# A nanobody against a Euryhalocaulis flavin reductase family protein

A tryptophan, set in a short stretch between two prolines, marks this site on a flavin reductase family protein from Euryhalocaulis. The binder is a 120-residue nanobody. Nothing here comes from measurement: every structure and every effect on binding is a prediction.

Target sequence: MDFTDRDYRDALARYTTGVTVVTAAGEDGGGAGITVNSFSSISLDPPLVSWSLGRDSKRFELFGKADNFAVNVLAHEQEVLAKTMAETTSLDSAAPWEPAKNGAPWILGAVTRLACETYKRVEAGDHVIIIGQVVDYDHRDKPALTYYRSNYGRAESH

Starting nanobody: QVQLQESGGGLVQAGGSLRLSCAASGSISRIYTMGWYRQAPGKQRELVAAINSNGITEYANSVKGRFTISRDNAANTVYLQMNSLKPEDTAVYYCNVFAQTSGGKYETYWGQGTQVTVSS

Here is the predicted structure of the unmutated complex.
Amino acid sequence: MDFTDRDYRDALARYTTGVTVVTAAGEDGGGAGITVNSFSSISLDPPLVSWSLGRDSKRFELFGKADNFAVNVLAHEQEVLAKTMAETTSLDSAAPWEPAKNGAPWILGAVTRLACETYKRVEAGDHVIIIGQVVDYDHRDKPALTYYRSNYGRAESH
Amino acid sequence: QVQLQESGGGLVQAGGSLRLSCAASGSISRIYTMGWYRQAPGKQRELVAAINSNGITEYANSVKGRFTISRDNAANTVYLQMNSLKPEDTAVYYCNVFAQTSGGKYETYWGQGTQVTVSS
């Protein structure tokens, strides 16, 4: 099959997503994070969510083995944070955070924050789907950050 | 154990300024996030401002442009400069610190609260 990688990625990019930073405690007690736009809700009972982790990610060992993590849905003003955590691991270089109930970092200022225990890992080609069971959450009323055709934007309702 | 010493609250007229400070002391190995939350009567406690050890900040939208958070890492002290105060800023302000103790424990500490009252 001869997809051009760019054209296929361009086709997928037309699906508008939110932007999240998935977080976990780092080795030295500092926070670690990774920007993803693959977050999805799955189930209400039990409360399950998912995201996809690339097997070739430099952060694969940390997030692929994590039993606890958090999902931080970013606010529209958190674009710089999203860009930083796409490229680097250290959350302390990008944002203030506080521990969630499960010890995973909750980023201050995020729209929605989920504390998760890893429920299941599903191999899917060059990615692993990480399914988490939500054990605690909060949210606040702010416009969310969006991602469309490789551009960041702002969610707005009619 | 970690203790927080808050100061700087009080009564001020609308348009005025106050500066809060909070010093952390005790068996501290490392301080991560410092900040302030506030709680007005009948309302939930809300984030006002926070700052991490690298100086990166977060502010509630209601205070952006009027309040400035800063910290002195050597003194384990966080400051909140509150300018252009409004009656809506009236609340008890609580210092909040996330730290690792000398015994390796990771904990969040809260101050006892400092009343700020802004008269019209």

Numbering is sequential along each chain, not by an antibody scheme. Initially, binder Thr33 hydrogen-bonds to the backbone of target Trp97, and binder Tyr37 to target Glu98. The binder's CDR2 loop lies along target Asp92 to Pro96. Each variant carries substitutions in the nanobody and is compared with the reference, the best design so far.

## 1. Ile56→Trp

With Ile56→Trp, the binder is predicted to bind far more weakly than the reference. The CDR2 isoleucine rests against target Ser93 and Ala94, in a helix, whereas the tryptophan variant has no reliable pose. A rigid double ring may be hard to accommodate there.

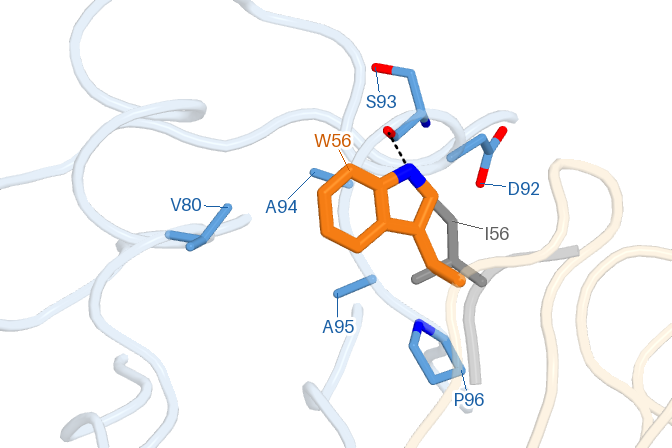
Ile56→Trp near target Ser93 and Ala94, with the old side chain gray, the new one orange and target residues blue. The close-ups each come from a single predicted structure, whose polar contacts are dashed; the description keeps to bonds found in a majority of the models.

## 2. Tyr32→Glu/Ile56→Phe

For predicted binding, Tyr32→Glu/Ile56→Phe is very harmful. Binder Tyr32, in CDR1, lies against target Gly29 and Gly30, but the variant cannot be placed with confidence. Either a negative charge near the target's aspartates or another ring at position 56 could be responsible.

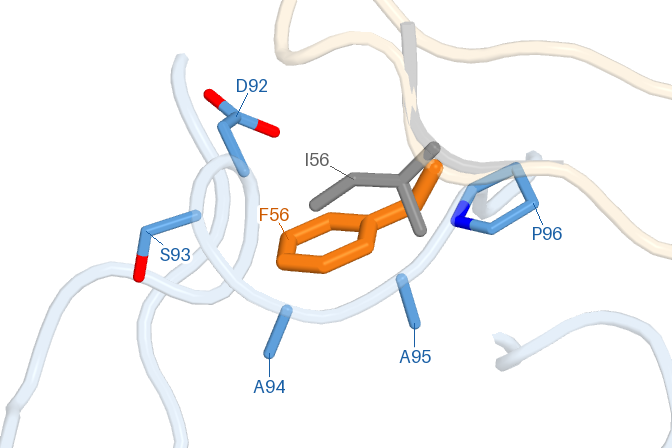
Ile56→Phe near target Ser93 and Ala94, with the variant laid onto the earlier pose.

## 3. Ala50→Trp/Thr57→Val

Computed affinity following Ala50→Trp/Thr57→Val turns out far lower. In CDR2, Ala50 sits against target Pro96, which Thr57 only grazes. No dependable pose emerges. Crowding by the tryptophan is plausible, although the two effects cannot be separated.

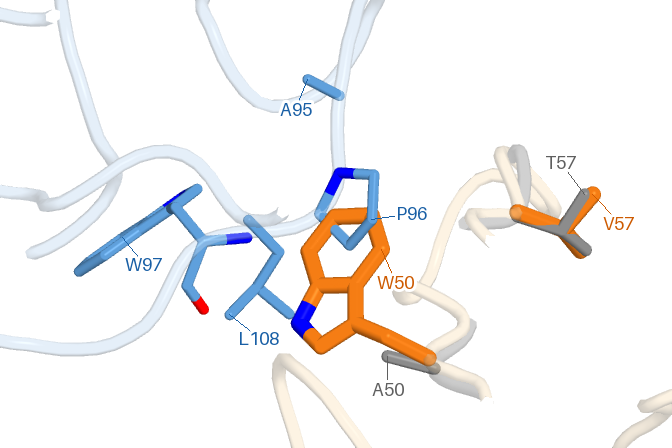
Ala50→Trp/Thr57→Val near target Pro96 and Leu108, with the variant laid onto the earlier pose.

## 4. Tyr32→Asn/Asn54→Lys

The Tyr32→Asn/Asn54→Lys variant is a stronger predicted binder than the reference. Binder position 32 trades packing on the target glycines for a hydrogen bond to target Asp92, a natural partner for an amide. Position 54 moves its hydrogen bond from the Asp92 backbone to target Ser93.

The gain comes despite lost salt bridges (binder Glu58 to target Lys142, binder Lys64 to target Glu77) and a lost hydrogen bond from binder Asn52 to the target Ala95 backbone. Neither substitution can be credited alone, and both enter the reference.

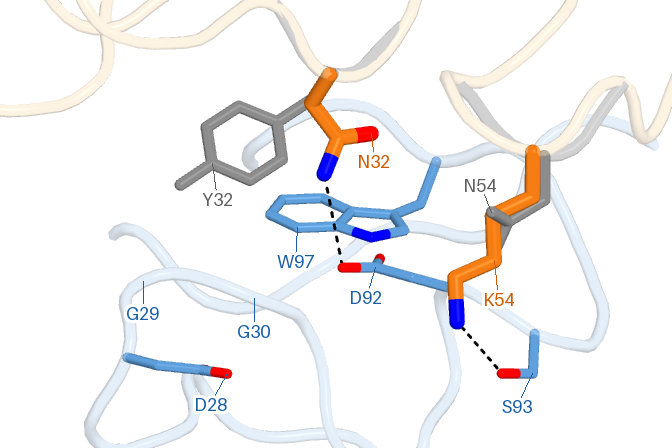
Tyr32→Asn/Asn54→Lys with target Gly29, Gly30, Asp92 and Ser93.

## 5. Ala50→Ile

Ala50→Ile is worth a look, because it severely impairs modelled binding. The alanine now just brushes target Pro96 and Leu108, while isoleucine meets target Glu98 instead. Contacts form with target Gly29 and Ala25, but binder Thr33 loses its bond to Trp97, and CDR2 loses packing on Pro96 and Ala94. The extra bulk seems to displace the binder.

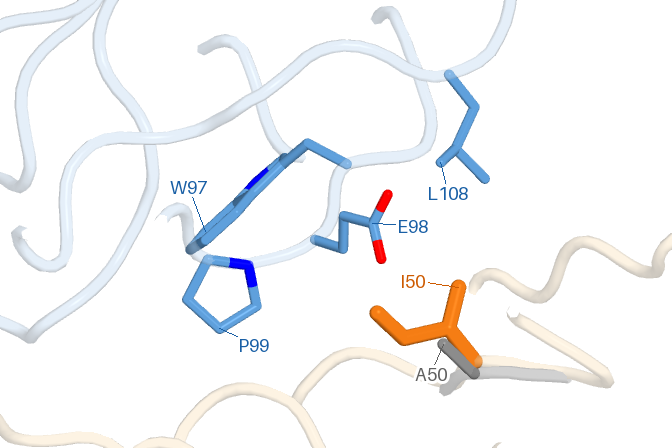
Ala50→Ile near target Glu98 and Leu108, with the old binder laid onto the new pose.

## 6. Ile56→Val/Phe98→Tyr

Given Ile56→Val/Phe98→Tyr, the binder is expected to bind far more weakly. Position 56 shifts from target Ser93 and Ala94 to Ala95 and Pro96. In CDR3, tyrosine touches target Trp97 and Pro99 just as phenylalanine does. Its added hydroxyl might be poorly accommodated, but the contacts do not identify the cause.

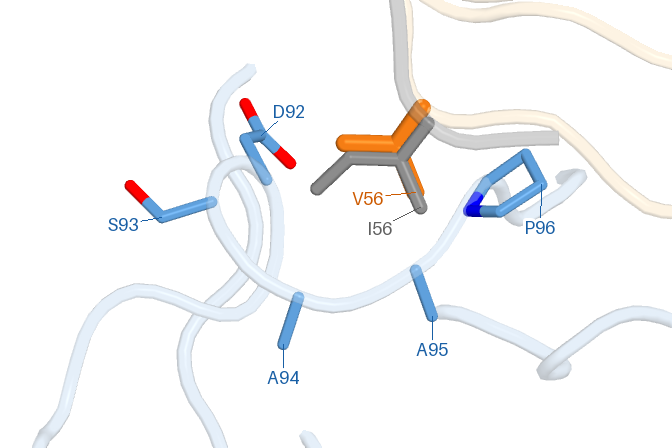
Ile56→Val beside target Ser93, Ala94, Ala95 and Pro96.

## 7. Glu58→His

For predicted binding, Glu58→His is essentially inconsequential. Histidine preserves this CDR2 position's packing on target Leu108 and Gly109 and adds Pro96, so a negative charge appears unnecessary. The reference keeps glutamate.

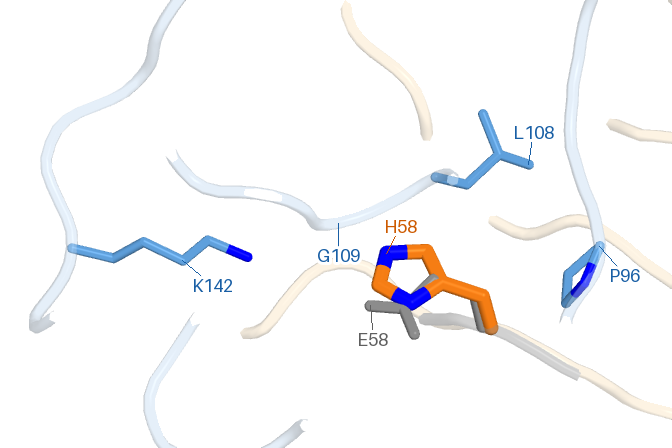
Glu58→His with target Pro96, Leu108 and Gly109.

## 8. Ala50→Leu

Modelled affinity following Ala50→Leu turns out much lower. Like isoleucine, leucine lands on target Glu98, and the same contacts with Trp97, Pro96 and Ala94 disappear. New CDR3 contacts with target Asp28 and Gly29 do not compensate. Two differently branched side chains behaving alike points to size as the problem.

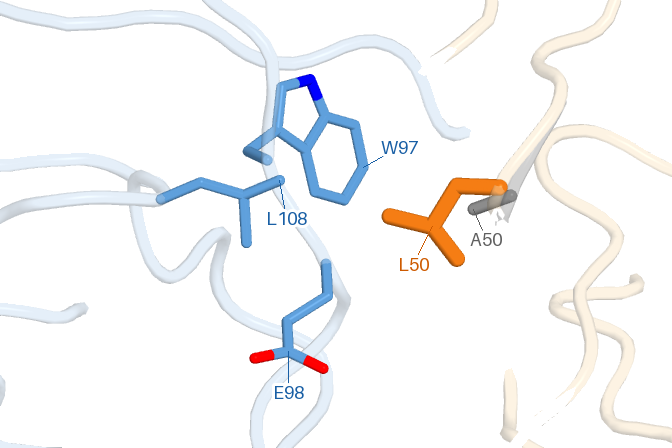
Ala50→Leu near target Trp97 and Glu98, with the old binder laid onto the new pose.

## 9. Glu58→Asp

The Glu58→Asp variant is a far weaker predicted binder, even though binder Asn52 regains its bond to the target Ala95 backbone. Aspartate keeps the charge but is one carbon shorter, and it only skims target Pro96, Leu108 and Gly109. Since histidine is tolerated, reach probably matters more than charge.

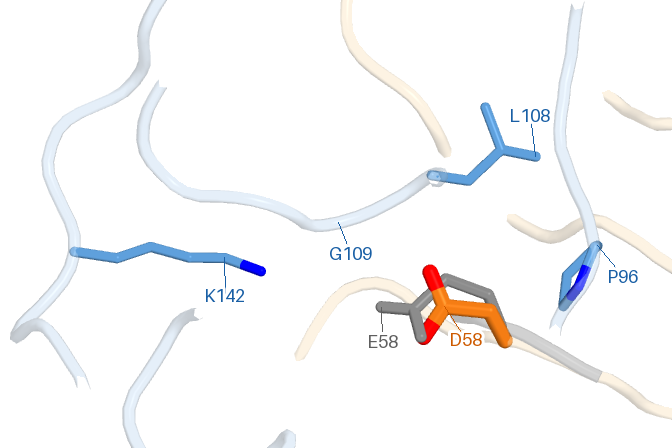
Glu58→Asp near target Pro96, Leu108 and Gly109.

## 10. Tyr106→His

Tyr106→His merits attention, because it improves computed binding. The CDR3 tyrosine simply leans on target Gly29. Histidine hydrogen-bonds to that residue's backbone and packs against target Trp97 and Pro99, suggesting that a smaller polar ring fits better. Binder Asn61 also gains a hydrogen bond to target Glu77, and binder Phe98 meets target Glu98. His106 joins the reference.

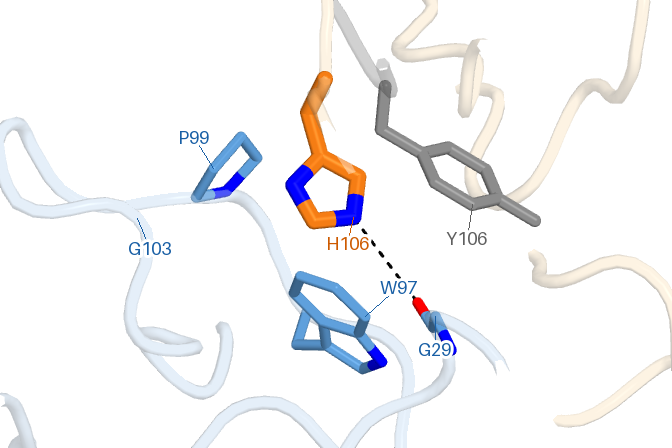
Tyr106→His with target Gly29, Trp97 and Pro99.

## 11. Thr108→Ser

With Thr108→Ser, the binder is predicted to bind more weakly. The CDR3 threonine touches target Pro99 only lightly, and serine makes no lasting contact. Binder His106 also leaves target Trp97 and Pro99, and binder Phe98 leaves target Glu98. The missing methyl group may help support these neighbors.

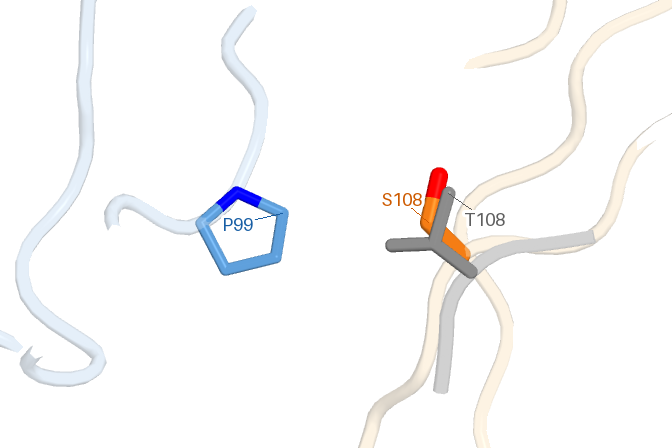
Thr108→Ser near target Pro99.

## 12. Phe98→Val

For expected binding, Phe98→Val is beneficial. Valine gives up target Trp97 but stays against target Glu98 and Pro99. Binder Asn32 now packs on Trp97 and recovers its bond to target Asp92, which had lapsed, while binder Asn52 bonds again to the Ala95 backbone. Removing the ring plausibly lets CDR1 and CDR2 settle closer. Val98 is carried forward.

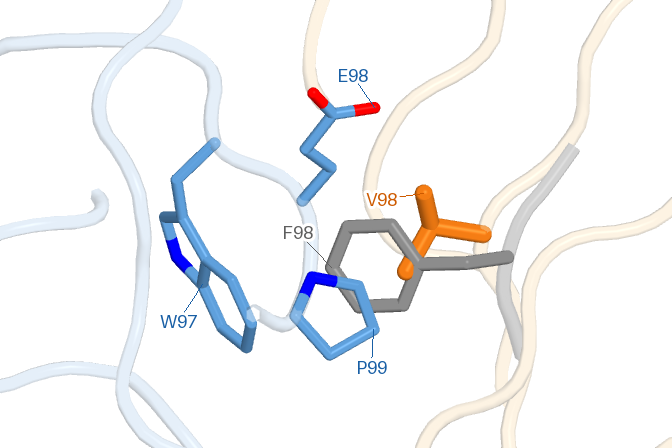
Phe98→Val with target Trp97, Glu98 and Pro99.

## 13. Ala50→Val

Predicted affinity following Ala50→Val turns out lower. Valine keeps target Pro96 and adds Leu108, but binder Glu58 loses both, and binder Tyr37 loses its hydrogen bond to target Glu98. Even a modest enlargement seems to disturb the neighbors, though the penalty is milder than with isoleucine or leucine.

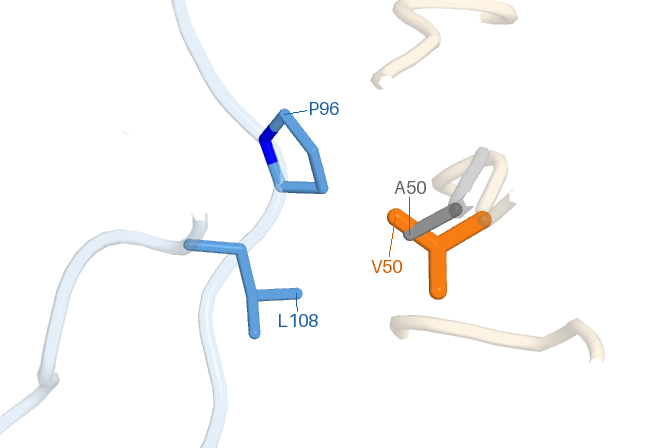
Ala50→Val with target Pro96 and Leu108.

## 14. Thr108→Asn

The Thr108→Asn variant is about equal to the reference in modelled binding. Asparagine grazes target Glu98 as well as Pro99. This position may need only a little more bulk than serine offers, rather than a methyl group specifically. Threonine stays.

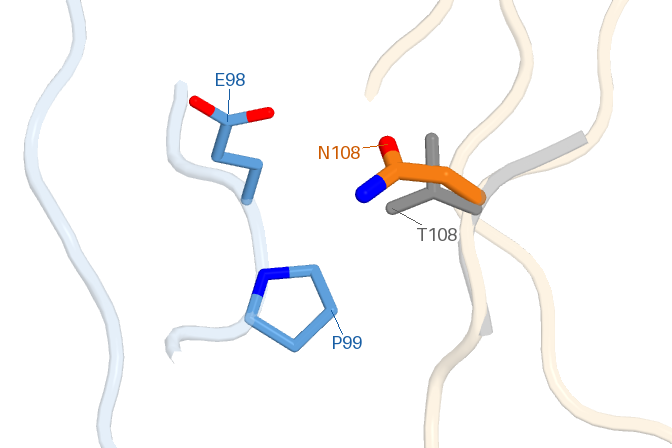
Thr108→Asn near target Glu98 and Pro99.

## 15. Ile56→Arg

Ile56→Arg is instructive, because it hardly moves predicted binding. Arginine keeps target Ser93 and Ala94, adds Ala95 and hydrogen-bonds to the Ser93 backbone. Binder Lys54 also packs on Ser93, while binder Glu58 loses target Pro96. A long, flexible chain apparently fits where tryptophan does not, but isoleucine is retained.

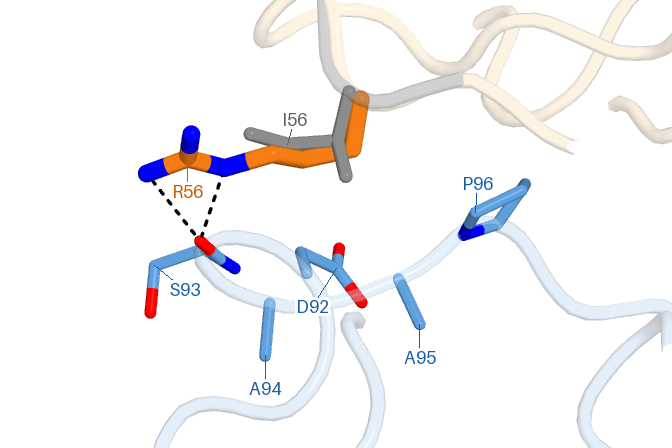
Ile56→Arg with target Ser93, Ala94 and Ala95.

## 16. Asn52→Gln

Carrying Asn52→Gln, the binder is expected to bind more weakly. This CDR2 asparagine hydrogen-bonds to the backbone of target Asp92 and Ala95 while resting on Pro96. Glutamine touches the same residues and still bonds to Asp92, but loses the Ala95 bond. Binder Tyr37 also loses its bond to target Glu98, and binder Glu58 leaves target Gly109. The longer amide probably upsets a close fit.

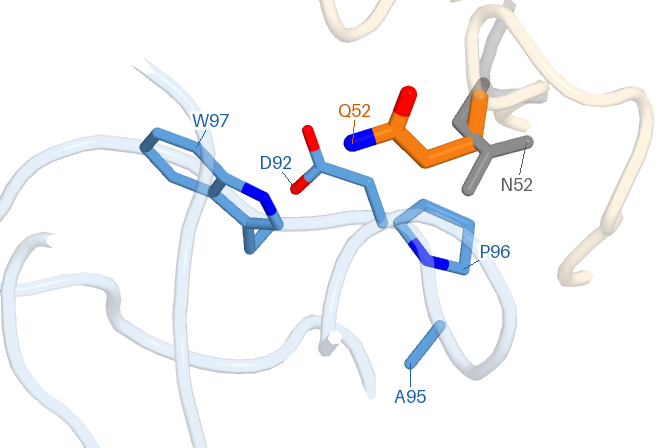
Asn52→Gln with target Asp92, Ala95 and Pro96.

## 17. Ile56→Val

For computed binding, Ile56→Val makes little difference. Valine exchanges target Ser93 and Ala94 for Ala95, and the reference keeps isoleucine. This casts suspicion on Phe98→Tyr in variant 6, although the surrounding sequence has since changed.

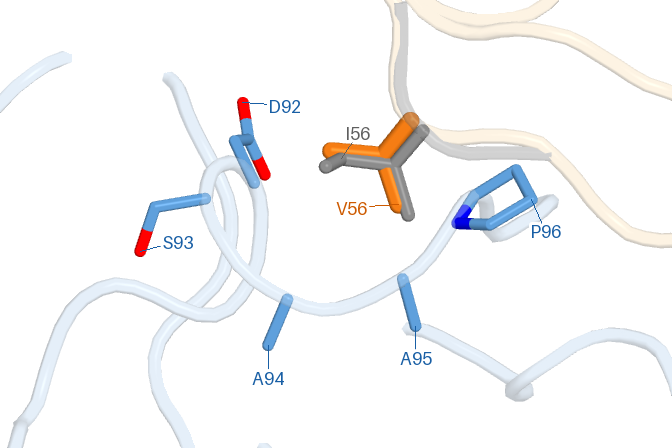
Ile56→Val near target Ser93, Ala94 and Ala95.

## What the predictions favor

The best design is variant 12, carrying Tyr32→Asn/Asn54→Lys/Phe98→Val/Tyr106→His. It has a confidently modelled interface and is predicted to bind far more strongly than the starting nanobody.

Final nanobody: QVQLQESGGGLVQAGGSLRLSCAASGSISRINTMGWYRQAPGKQRELVAAINSKGITEYANSVKGRFTISRDNAANTVYLQMNSLKPEDTAVYYCNVVAQTSGGKHETYWGQGTQVTVSS

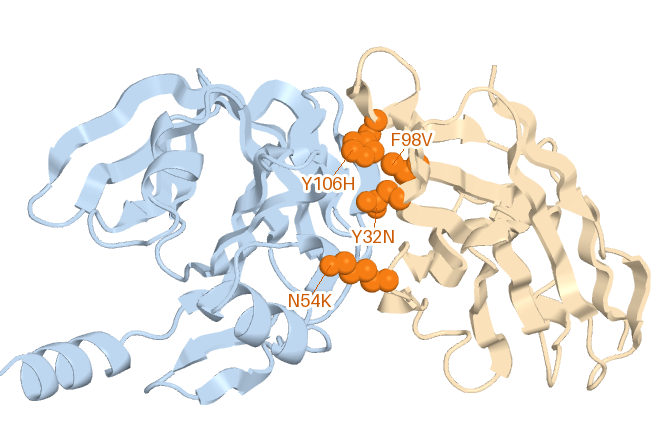
The final complex, with the target pale blue, the binder pale orange and side chains that differ from the start as orange spheres.

The interface centers on target Asp92 to Pro99. The predictions favor short polar side chains along this stretch: binder Asn32 for Asp92, Asn52 for the Asp92 and Ala95 backbone, and Thr33 for the Trp97 backbone. Binder Tyr37 and Asn61 supply hydrogen bonds to target Glu98 and Glu77, and Arg30 to the target Asp28 backbone. Lys54 arrives together with Asn32 but makes no steady contact in the final model.

Near target Trp97 and Pro99, compact side chains do better than large aromatics, with valine at binder position 98 and histidine at 106. Binder position 58 needs enough reach to meet target Leu108 and Gly109, as glutamate or histidine provides. Position 56 accepts isoleucine, valine or arginine, and position 108 threonine or asparagine.

The predictions argue most consistently against enlarging binder Ala50, which faces target Pro96. They also disfavor tryptophan and possibly phenylalanine at 56, glutamine at 52, aspartate at 58 and serine at 108.